Side-chain substitutions in a minibinder against a DUF1353 protein

How does a small helical protein grip a surface made largely of aromatic rings and aliphatic side chains, with few charges to steer it? That was the problem posed by this mostly helical site on a DUF1353 domain-containing protein from Rhodobacterales. All structures here were computed rather than measured, so every effect on binding is a prediction.

Target sequence: MNVNLDTEWYRRGDTRSYVTTRDLTWSIGKKDSGWLLTIPAGRAFESSVPAWLHWLFSPDDPYFLKSAVIHDTLLEEGYRVAFADSQWFEAALSEHAPALRTWAAYGAMRARRFWKWFFRQER

Starting binder, 88 residues: NKFEDQLDNLDVNSKDQTVKYVMDVMSNAAATGGKSLSAKEVERMMKKFSRKAQKAYDESDDKDLVMELTAIAMGALLFAMPVVLANQ

Predicted starting complex, target first:
Amino acid sequence: MNVNLDTEWYRRGDTRSYVTTRDLTWSIGKKDSGWLLTIPAGRAFESSVPAWLHWLFSPDDPYFLKSAVIHDTLLEEGYRVAFADSQWFEAALSEHAPALRTWAAYGAMRARRFWKWFFRQER
Amino acid sequence: NKFEDQLDNLDVNSKDQTVKYVMDVMSNAAATGGKSLSAKEVERMMKKFSRKAQKAYDESDDKDLVMELTAIAMGALLFAMPVVLANQ
């Protein structure tokens, strides 16, 4: 496989779990925004592919590991879910993830909240 | 299938068209238990939609809008699949 992915910033833990091995920085919002999220070394995170998506995604798809740790960190710091989801998407694009997988995963993330909103409206 | 035809004509920048498409797909999934579309049909439709979405995203002055509308429509396709409904 000729995938040019940076694998030096994390190590694998147990099944689908990972830990950062160095500080990771992310430009929040857009490239070179000046807003830097710093994710410290030693941060545990998971590859979050639900079993019902395994027909489309590998459980440990490396294209989305950076997206996963950024998303988890933004949520832990109190950012809104919609914002964290958008940064997940931008991180996946920065890793050159395939378009089908990227849009499908982002759609699944957003549809879960749409379903909750939709059912509340019908009541 | 009619949902693939509707997708061909869908303006991914239109909130009204996207909401209508989502409602049609979700209502069909609820009525049929997600069995009106095969996994292959959904995958083909998702591939087509992701290409439309990526082009619209690259060309858009309002990329957040494309992301929001496309995500809702793609999510509806995913939840219409028999495999997804069977696993819920």
């Amino acid at each position: 496989m000729n995938v040019n992915l940076d694998t030096e910033w994390y190590r694998r833990g147990d099944t689908r779990s990972y830990v950062t091995t160095r500080d990771l920085t992310w430009s929040i919002g857009k490239k070179d925004s000046g807003w830097l999220l710093t994710i410290p070394a030693g941060r545990a995170f998971e590859s979050s592919v639900p079993a019902w998506l395994h027909w489309l995604f590998s459980p440990d798809d490396p294209y989305f590991l950076k997206s996963a740790v950024i998303h988890d960190t933004l949520l832990e710091e109190g950012y809104r879910v919609a914002f964290a989801d958008s940064q997940w998407f931008e991180a996946a694009l920065s890793e050159h993830a395939p378009a089908l997988r990227t849009w499908a995963a982002y759609g699944a993330m957003r549809a879960r909240r749409f379903w909750k909103w939709f059912f509340r409206q019908e009541r | 299938n009619k949902f693939e035809d509707q997708l061909d004509n869908l303006d991914v920048n239109s909130k009204d068209q996207t909401v209508k498409y989502v409602m049609d797909v979700m209502s069909n999934a609820a009525a049929t238990g997600g069995k009106s579309l095969s996994a292959k049909e959904v995958e083909r439709m998702m591939k087509k939609f992701s290409r439309k979405a990526q082009k619209a995203y690259d060309e858009s002055d309002d990329k957040d809008l494309v992301m929001e509308l496309t995500a809702i429509a793609m999510g509806a396709l995913l939840f219409a699949m028999p495999v997804v409904l069977a696993n819920q």

Each mutant carried one substitution in the binder and was compared with the template, meaning the best design up to that point.

1. The first substitution was A to H at position 71, in helix 4, where alanine lay against the target's Y106 and R110. The mutant was predicted to bind more weakly than the template. Its placement on the target was uncertain, but an imidazole ring may have needed more room than the methyl group it replaced.

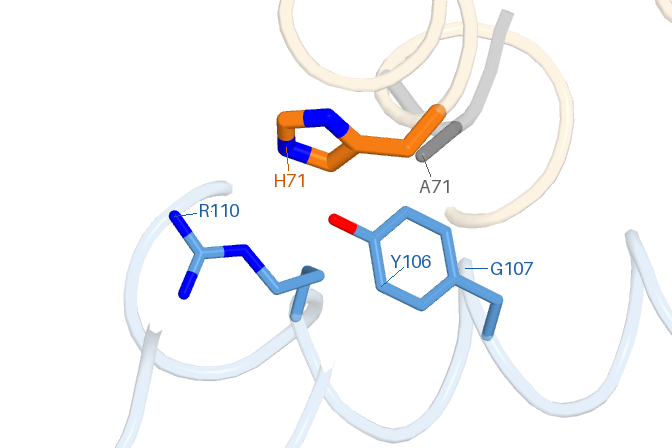
A to H at position 71, with the old side chain gray, the new one orange, and target residues Y106, G107 and R110 blue. Here and below, any dashes link polar atoms that lie close in one sampled model; the text goes by what most predictions agree on, which may be fewer bonds.

2. In helix 3, A to W at position 53 replaced an alanine that touched the target's W103. Once this substitution was made, the modelled interaction was severely undermined. No reliable bound arrangement emerged. Two tryptophans can stack, but there was probably no space here for a second ring system.

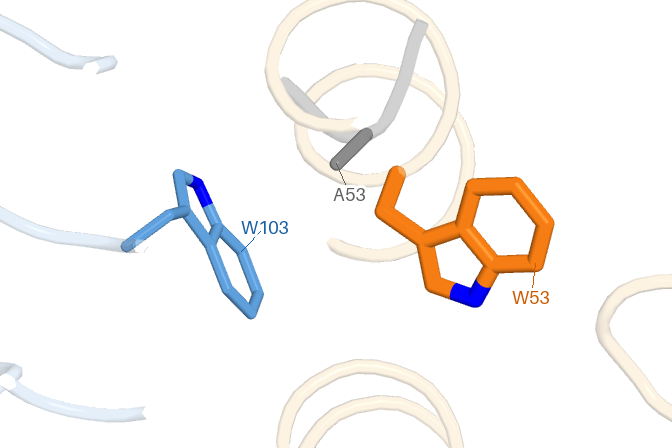
A to W at position 53, beside target residue W103.

3. T to I at position 70 altered a helix 4 residue that also rested on the target's W103. The predicted effect on binding was detrimental. The new contacts could not be assigned; perhaps isoleucine's extra bulk cost more beside the ring than its hydrophobicity repaid.

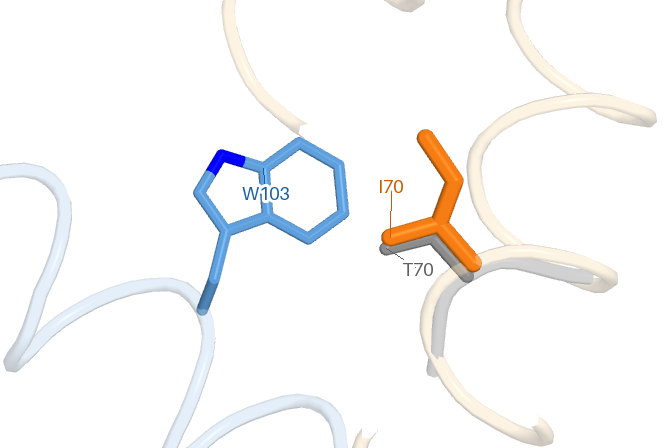
T to I at position 70, beside target residue W103.

4. S to F at position 50 replaced a helix 3 serine lying against the target's L100 and W103. This mutant was expected to bind far more weakly than the template. The complex was too uncertain to interpret, though a phenyl ring plausibly held the helix away from the target.

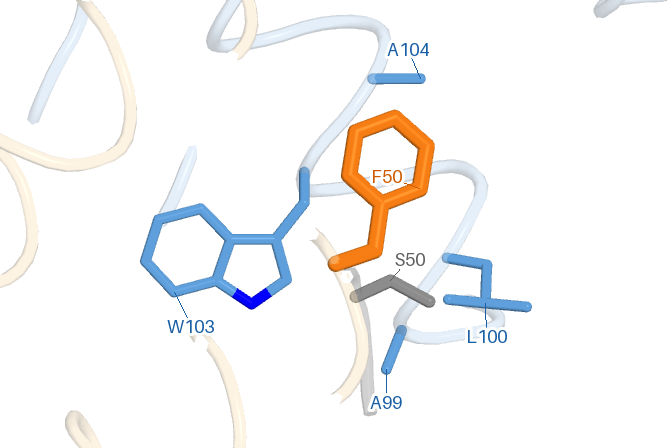
S to F at position 50, with target residues A99, L100, W103 and A104.

5. Y to T at position 57 removed a helix 3 tyrosine that contacted the target's F89, L93 and W103 and hydrogen-bonded to its E90. With threonine in place, the computed interaction was greatly weakened. No dependable binding geometry was found. Threonine kept a hydroxyl, but presumably lacked both the reach and the broad face of the ring.

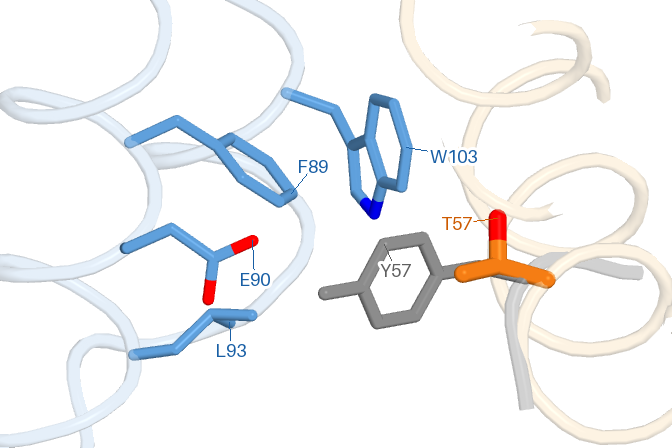
Y to T at position 57, overlaid on the template's pose, with target residues F89, E90, L93 and W103.

6. G to S at position 75 changed a helix 4 glycine that only grazed the target's G107 and A111. The predicted effect on binding was favorable, and this mutant became the template. Serine brushed the same residues just as lightly, so the contacts did not explain the gain. Replacing a flexible glycine may have steadied the helix.

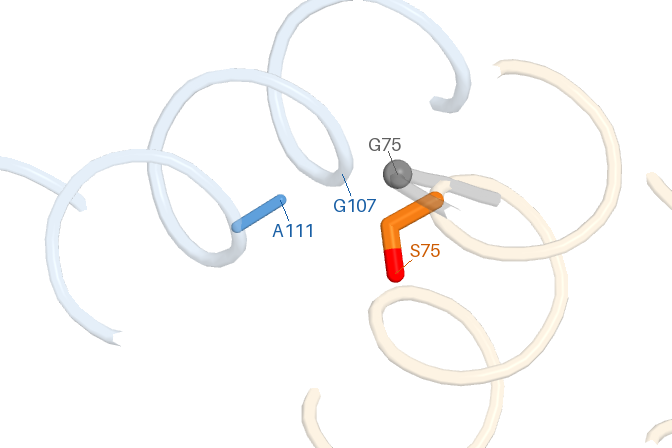
G to S at position 75, with target residues G107 and A111.

7. S to R at position 75 then exchanged that serine, at the edge of the target's G107 and A111, for a long cation. Weaker binding than the template's was predicted. Arginine leaned on the target's A111, and the binder's P82 gained contact with target W52. The cost of fitting a large charged group against a mostly nonpolar patch may have outweighed those additions.

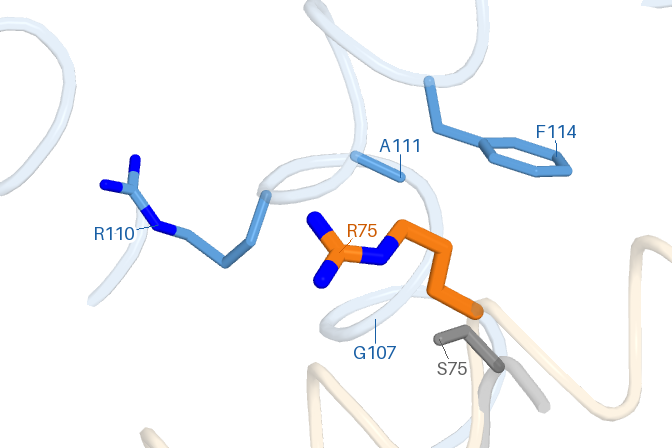
S to R at position 75, with target residues G107, R110, A111 and F114.

8. S to D at position 50 put a carboxylate where the template's serine met the target's W103. After this substitution, the modelled interaction was badly undermined. The binder could not be placed reliably. Aspartate is fairly small, so the penalty may have come from stripping water from its charge, in addition to any crowding.

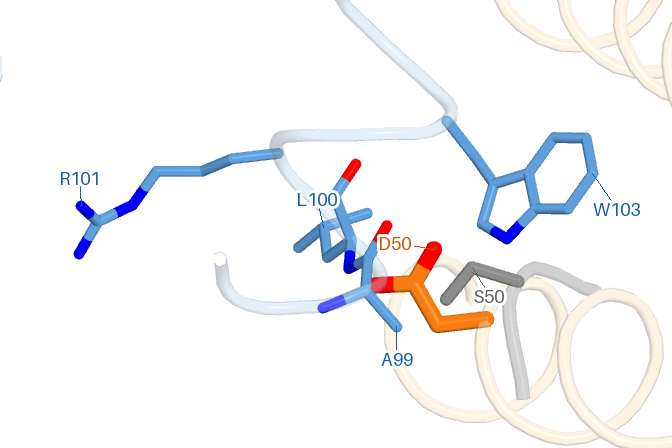
S to D at position 50, overlaid on the template's pose, with target residues A99, L100, R101 and W103.

9. Q to R at position 54 replaced a helix 3 glutamine that touched the target's A99 and hydrogen-bonded to its W103. The computed effect on binding was strongly detrimental, and the contacts were left unresolved. Glutamine can accept a hydrogen bond from an indole NH, whereas arginine's side chain cannot, which offered one likely reason.

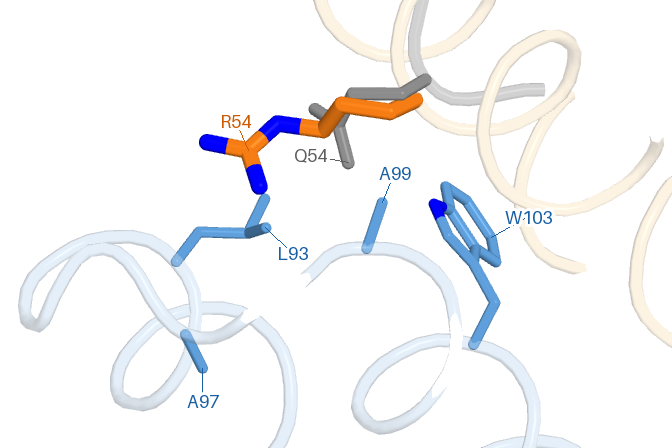
Q to R at position 54, overlaid on the template's pose, with target residues L93, A97, A99 and W103.

10. A to L at position 71 revisited the alanine facing the target's Y106 and R110. The mutant was predicted to bind much more weakly than the template, and it gave no trustworthy complex. Since both polar histidine and nonpolar leucine fared poorly, size seemed the shared difficulty.

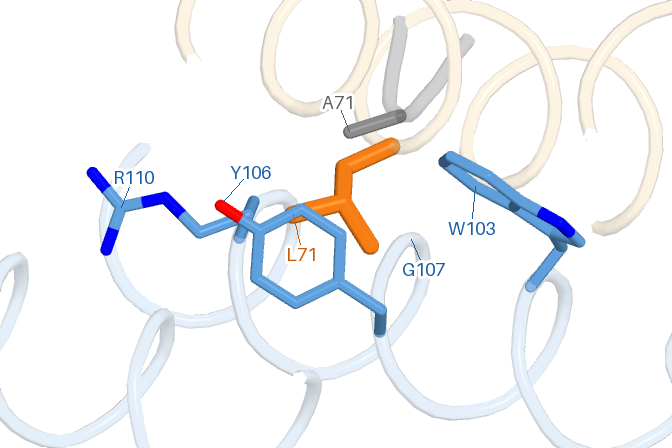
A to L at position 71, overlaid on the template's pose, with target residues W103, Y106, G107 and R110.

11. K to E at position 47 reversed the charge of a helix 3 residue lying along the target's L100. With the substitution made, the predicted interaction was roughly preserved, and the template kept its lysine. Glutamate only skimmed L100, suggesting that neither this contact nor the sign of the charge mattered much.

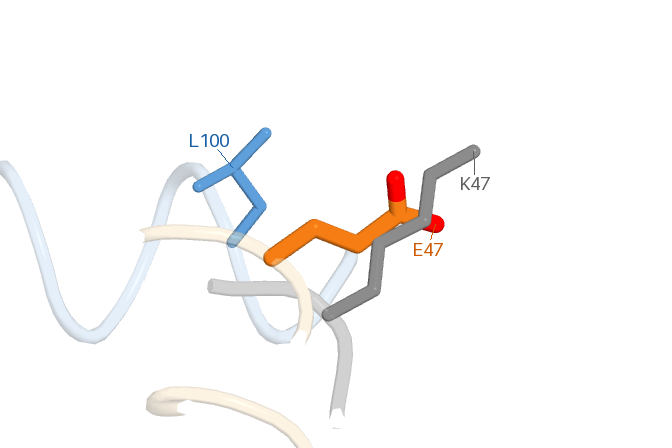
K to E at position 47, beside target residue L100.

12. V to A at position 22 shortened a helix 2 valine that had no consistent contact with the target. The modelled effect on binding was favorable, and A22 joined S75 in the template. Alanine now rested against target F114. The binder's M23 also reached target W117, its S50 met target A99, and its S75 backbone hydrogen-bonded to target W115. The smaller side chain probably let the helices settle closer.

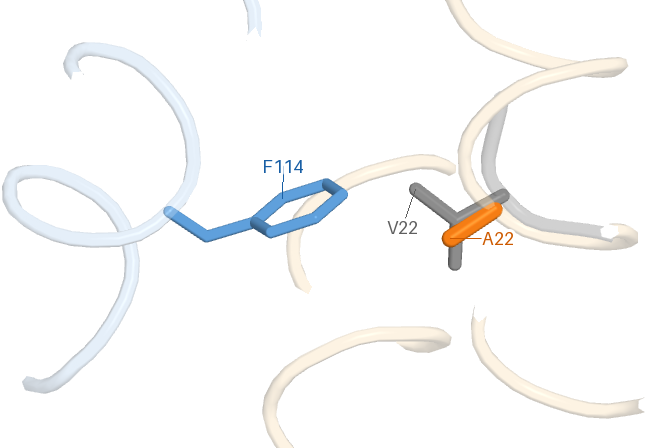
V to A at position 22, with the old binder overlaid on the new pose beside target residue F114.

13. M to W at position 67 replaced a helix 4 methionine nestled among the target's S86, F89, W103 and Y106. This mutant was expected to show far weaker binding than the template. Its bound position remained uncertain. A flexible methionine could presumably follow contours that a broad, rigid indole could not.

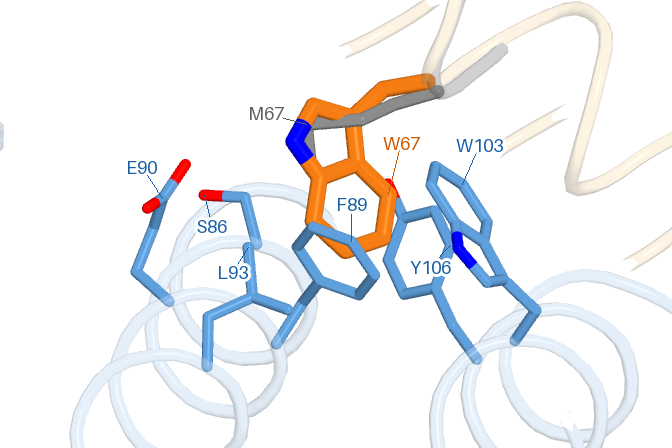
M to W at position 67, overlaid on the template's pose, with target residues including S86, F89, W103 and Y106.

14. Y to V at position 57 returned to the tyrosine that spanned the target's F89, L93 and W103 and hydrogen-bonded to E90. Once valine was introduced, the computed interaction was sharply weakened, with no credible arrangement to inspect. Together with threonine, this suggested that a short branched residue, polar or not, could not stand in for the phenol.

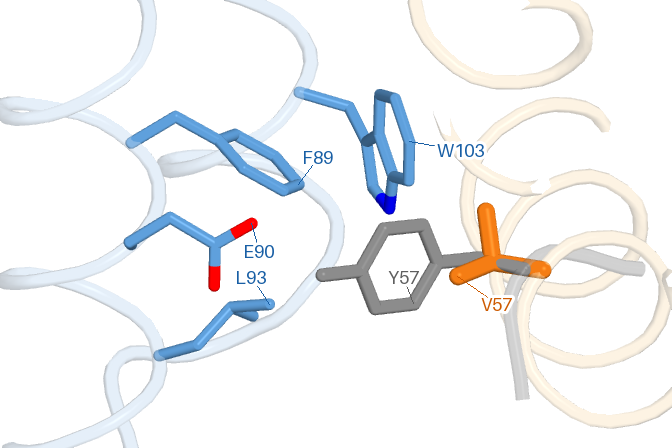
Y to V at position 57, overlaid on the template's pose, with target residues F89, E90, L93 and W103.

15. T to G at position 70 removed the threonine side chain that bore on the target's W103. The predicted effect was favorable, and G70 was carried forward. Glycine scarcely reached W103, while binder residues M23, M74 and V84 gained contacts with target F118, G107 and W52, respectively. The binder's M67 lost target W103, and its L78 lost target A104. Less bulk may have allowed a better overall seating, consistent with the isoleucine result.

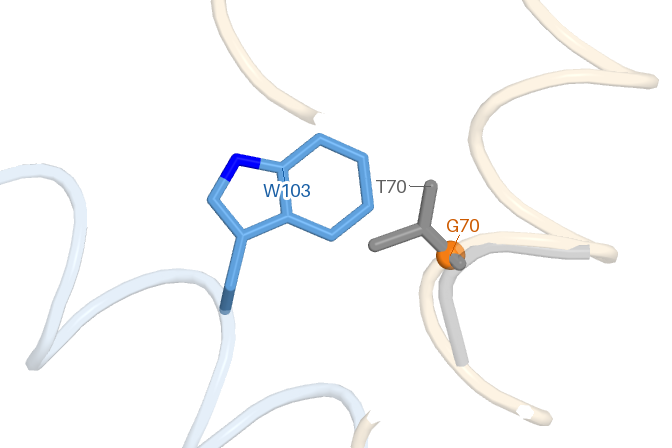
T to G at position 70, beside target residue W103.

16. A to H at position 22 placed a ring where alanine met the target's F114. The mutant was predicted to bind far more weakly than the template. Its contacts could not be established, but with alanine ahead of both valine and histidine, space here appeared limited.

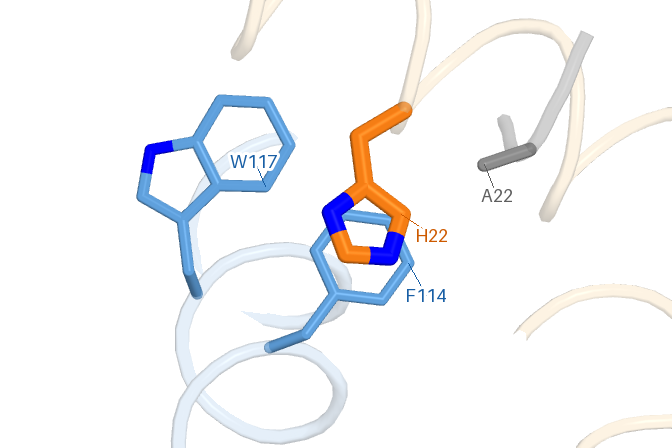
A to H at position 22, overlaid on the template's pose, with target residues F114 and W117.

17. A to L at position 76 enlarged a helix 4 alanine in glancing contact with the target's F114 and W115. With leucine in place, the modelled interaction was undermined. Leucine itself found no lasting partner on the target. The binder's S75 gained target G107, but its A22 and M26 lost target F114, and its M23 lost target W117. The added bulk may have displaced helix 2.

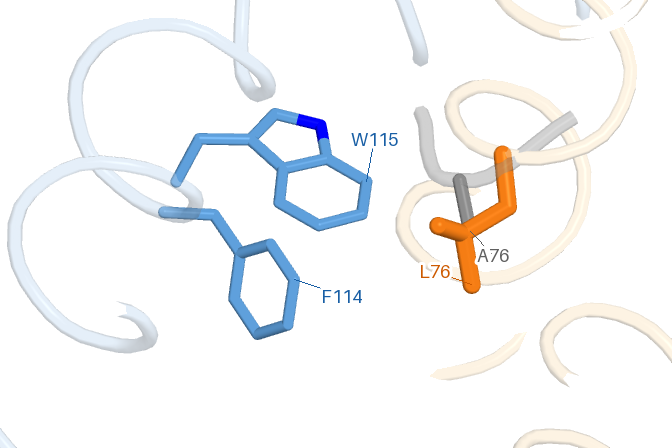
A to L at position 76, with target residues F114 and W115.

18. A to I at position 76 changed the same alanine, on the fringe of the target's F114 and W115. The computed effect on binding was detrimental. Isoleucine only brushed W115. The binder's S50 gained a hydrogen bond to the backbone of target L100, and its S75 and F79 met target G107 and W52, respectively. However, its A22 lost target F114, and its M23 lost target W117 and F118. Again, loosening helix 2 apparently outweighed gains elsewhere.

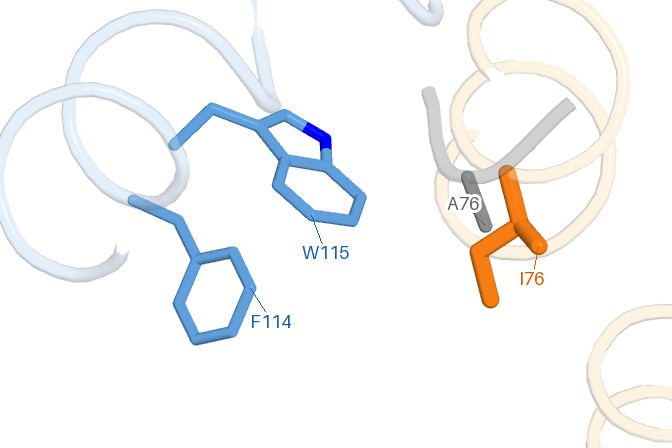
A to I at position 76, with target residues F114 and W115.

The best design was mutant 15, which combined G to S at position 75, V to A at position 22 and T to G at position 70. Its predicted binding was far better than that of the starting binder, and its interface was modelled with confidence.

Final binder: NKFEDQLDNLDVNSKDQTVKYAMDVMSNAAATGGKSLSAKEVERMMKKFSRKAQKAYDESDDKDLVMELGAIAMSALLFAMPVVLANQ

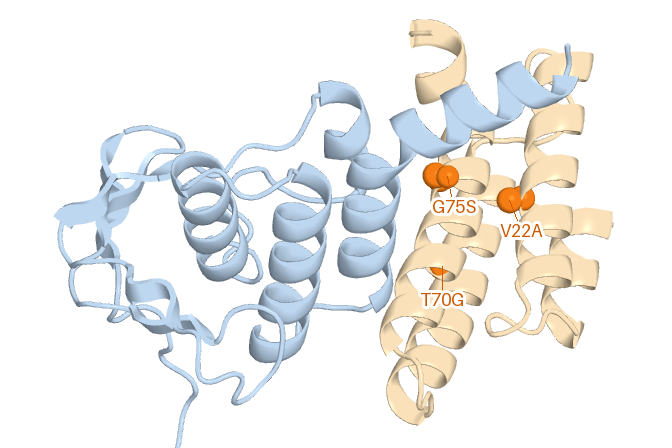
The whole final complex, with the target pale blue, the binder pale orange, and side chains that differ from the start as orange spheres.

What, then, did this target want? The predictions favored a binder that closely surrounded target W103 and its neighbors, using tyrosine at 57 for its ring and its hydrogen bond to target E90, glutamine at 54 for its hydrogen bond to W103, and flexible methionine at 67. They also favored keeping the binder's A22, M23 and M26 against the aromatic patch of target F114, W115, W117 and F118. Binder residues including M46, M74, L78, F79, M81 and V84 extended the nonpolar contact, though they were never varied.

Around these contacts, the predictions favored small side chains: alanine at 22, 53, 71 and 76, serine at 50 and 75, and glycine at 70. Position 47 tolerated either charge. The changes to avoid were added bulk at the small positions, tryptophan at 67, a short replacement for Y57, aspartate at 50, and arginine at 54 or 75. On this hydrophobic surface, modelled binding appeared to depend more on close fit than on additional hydrophobic bulk.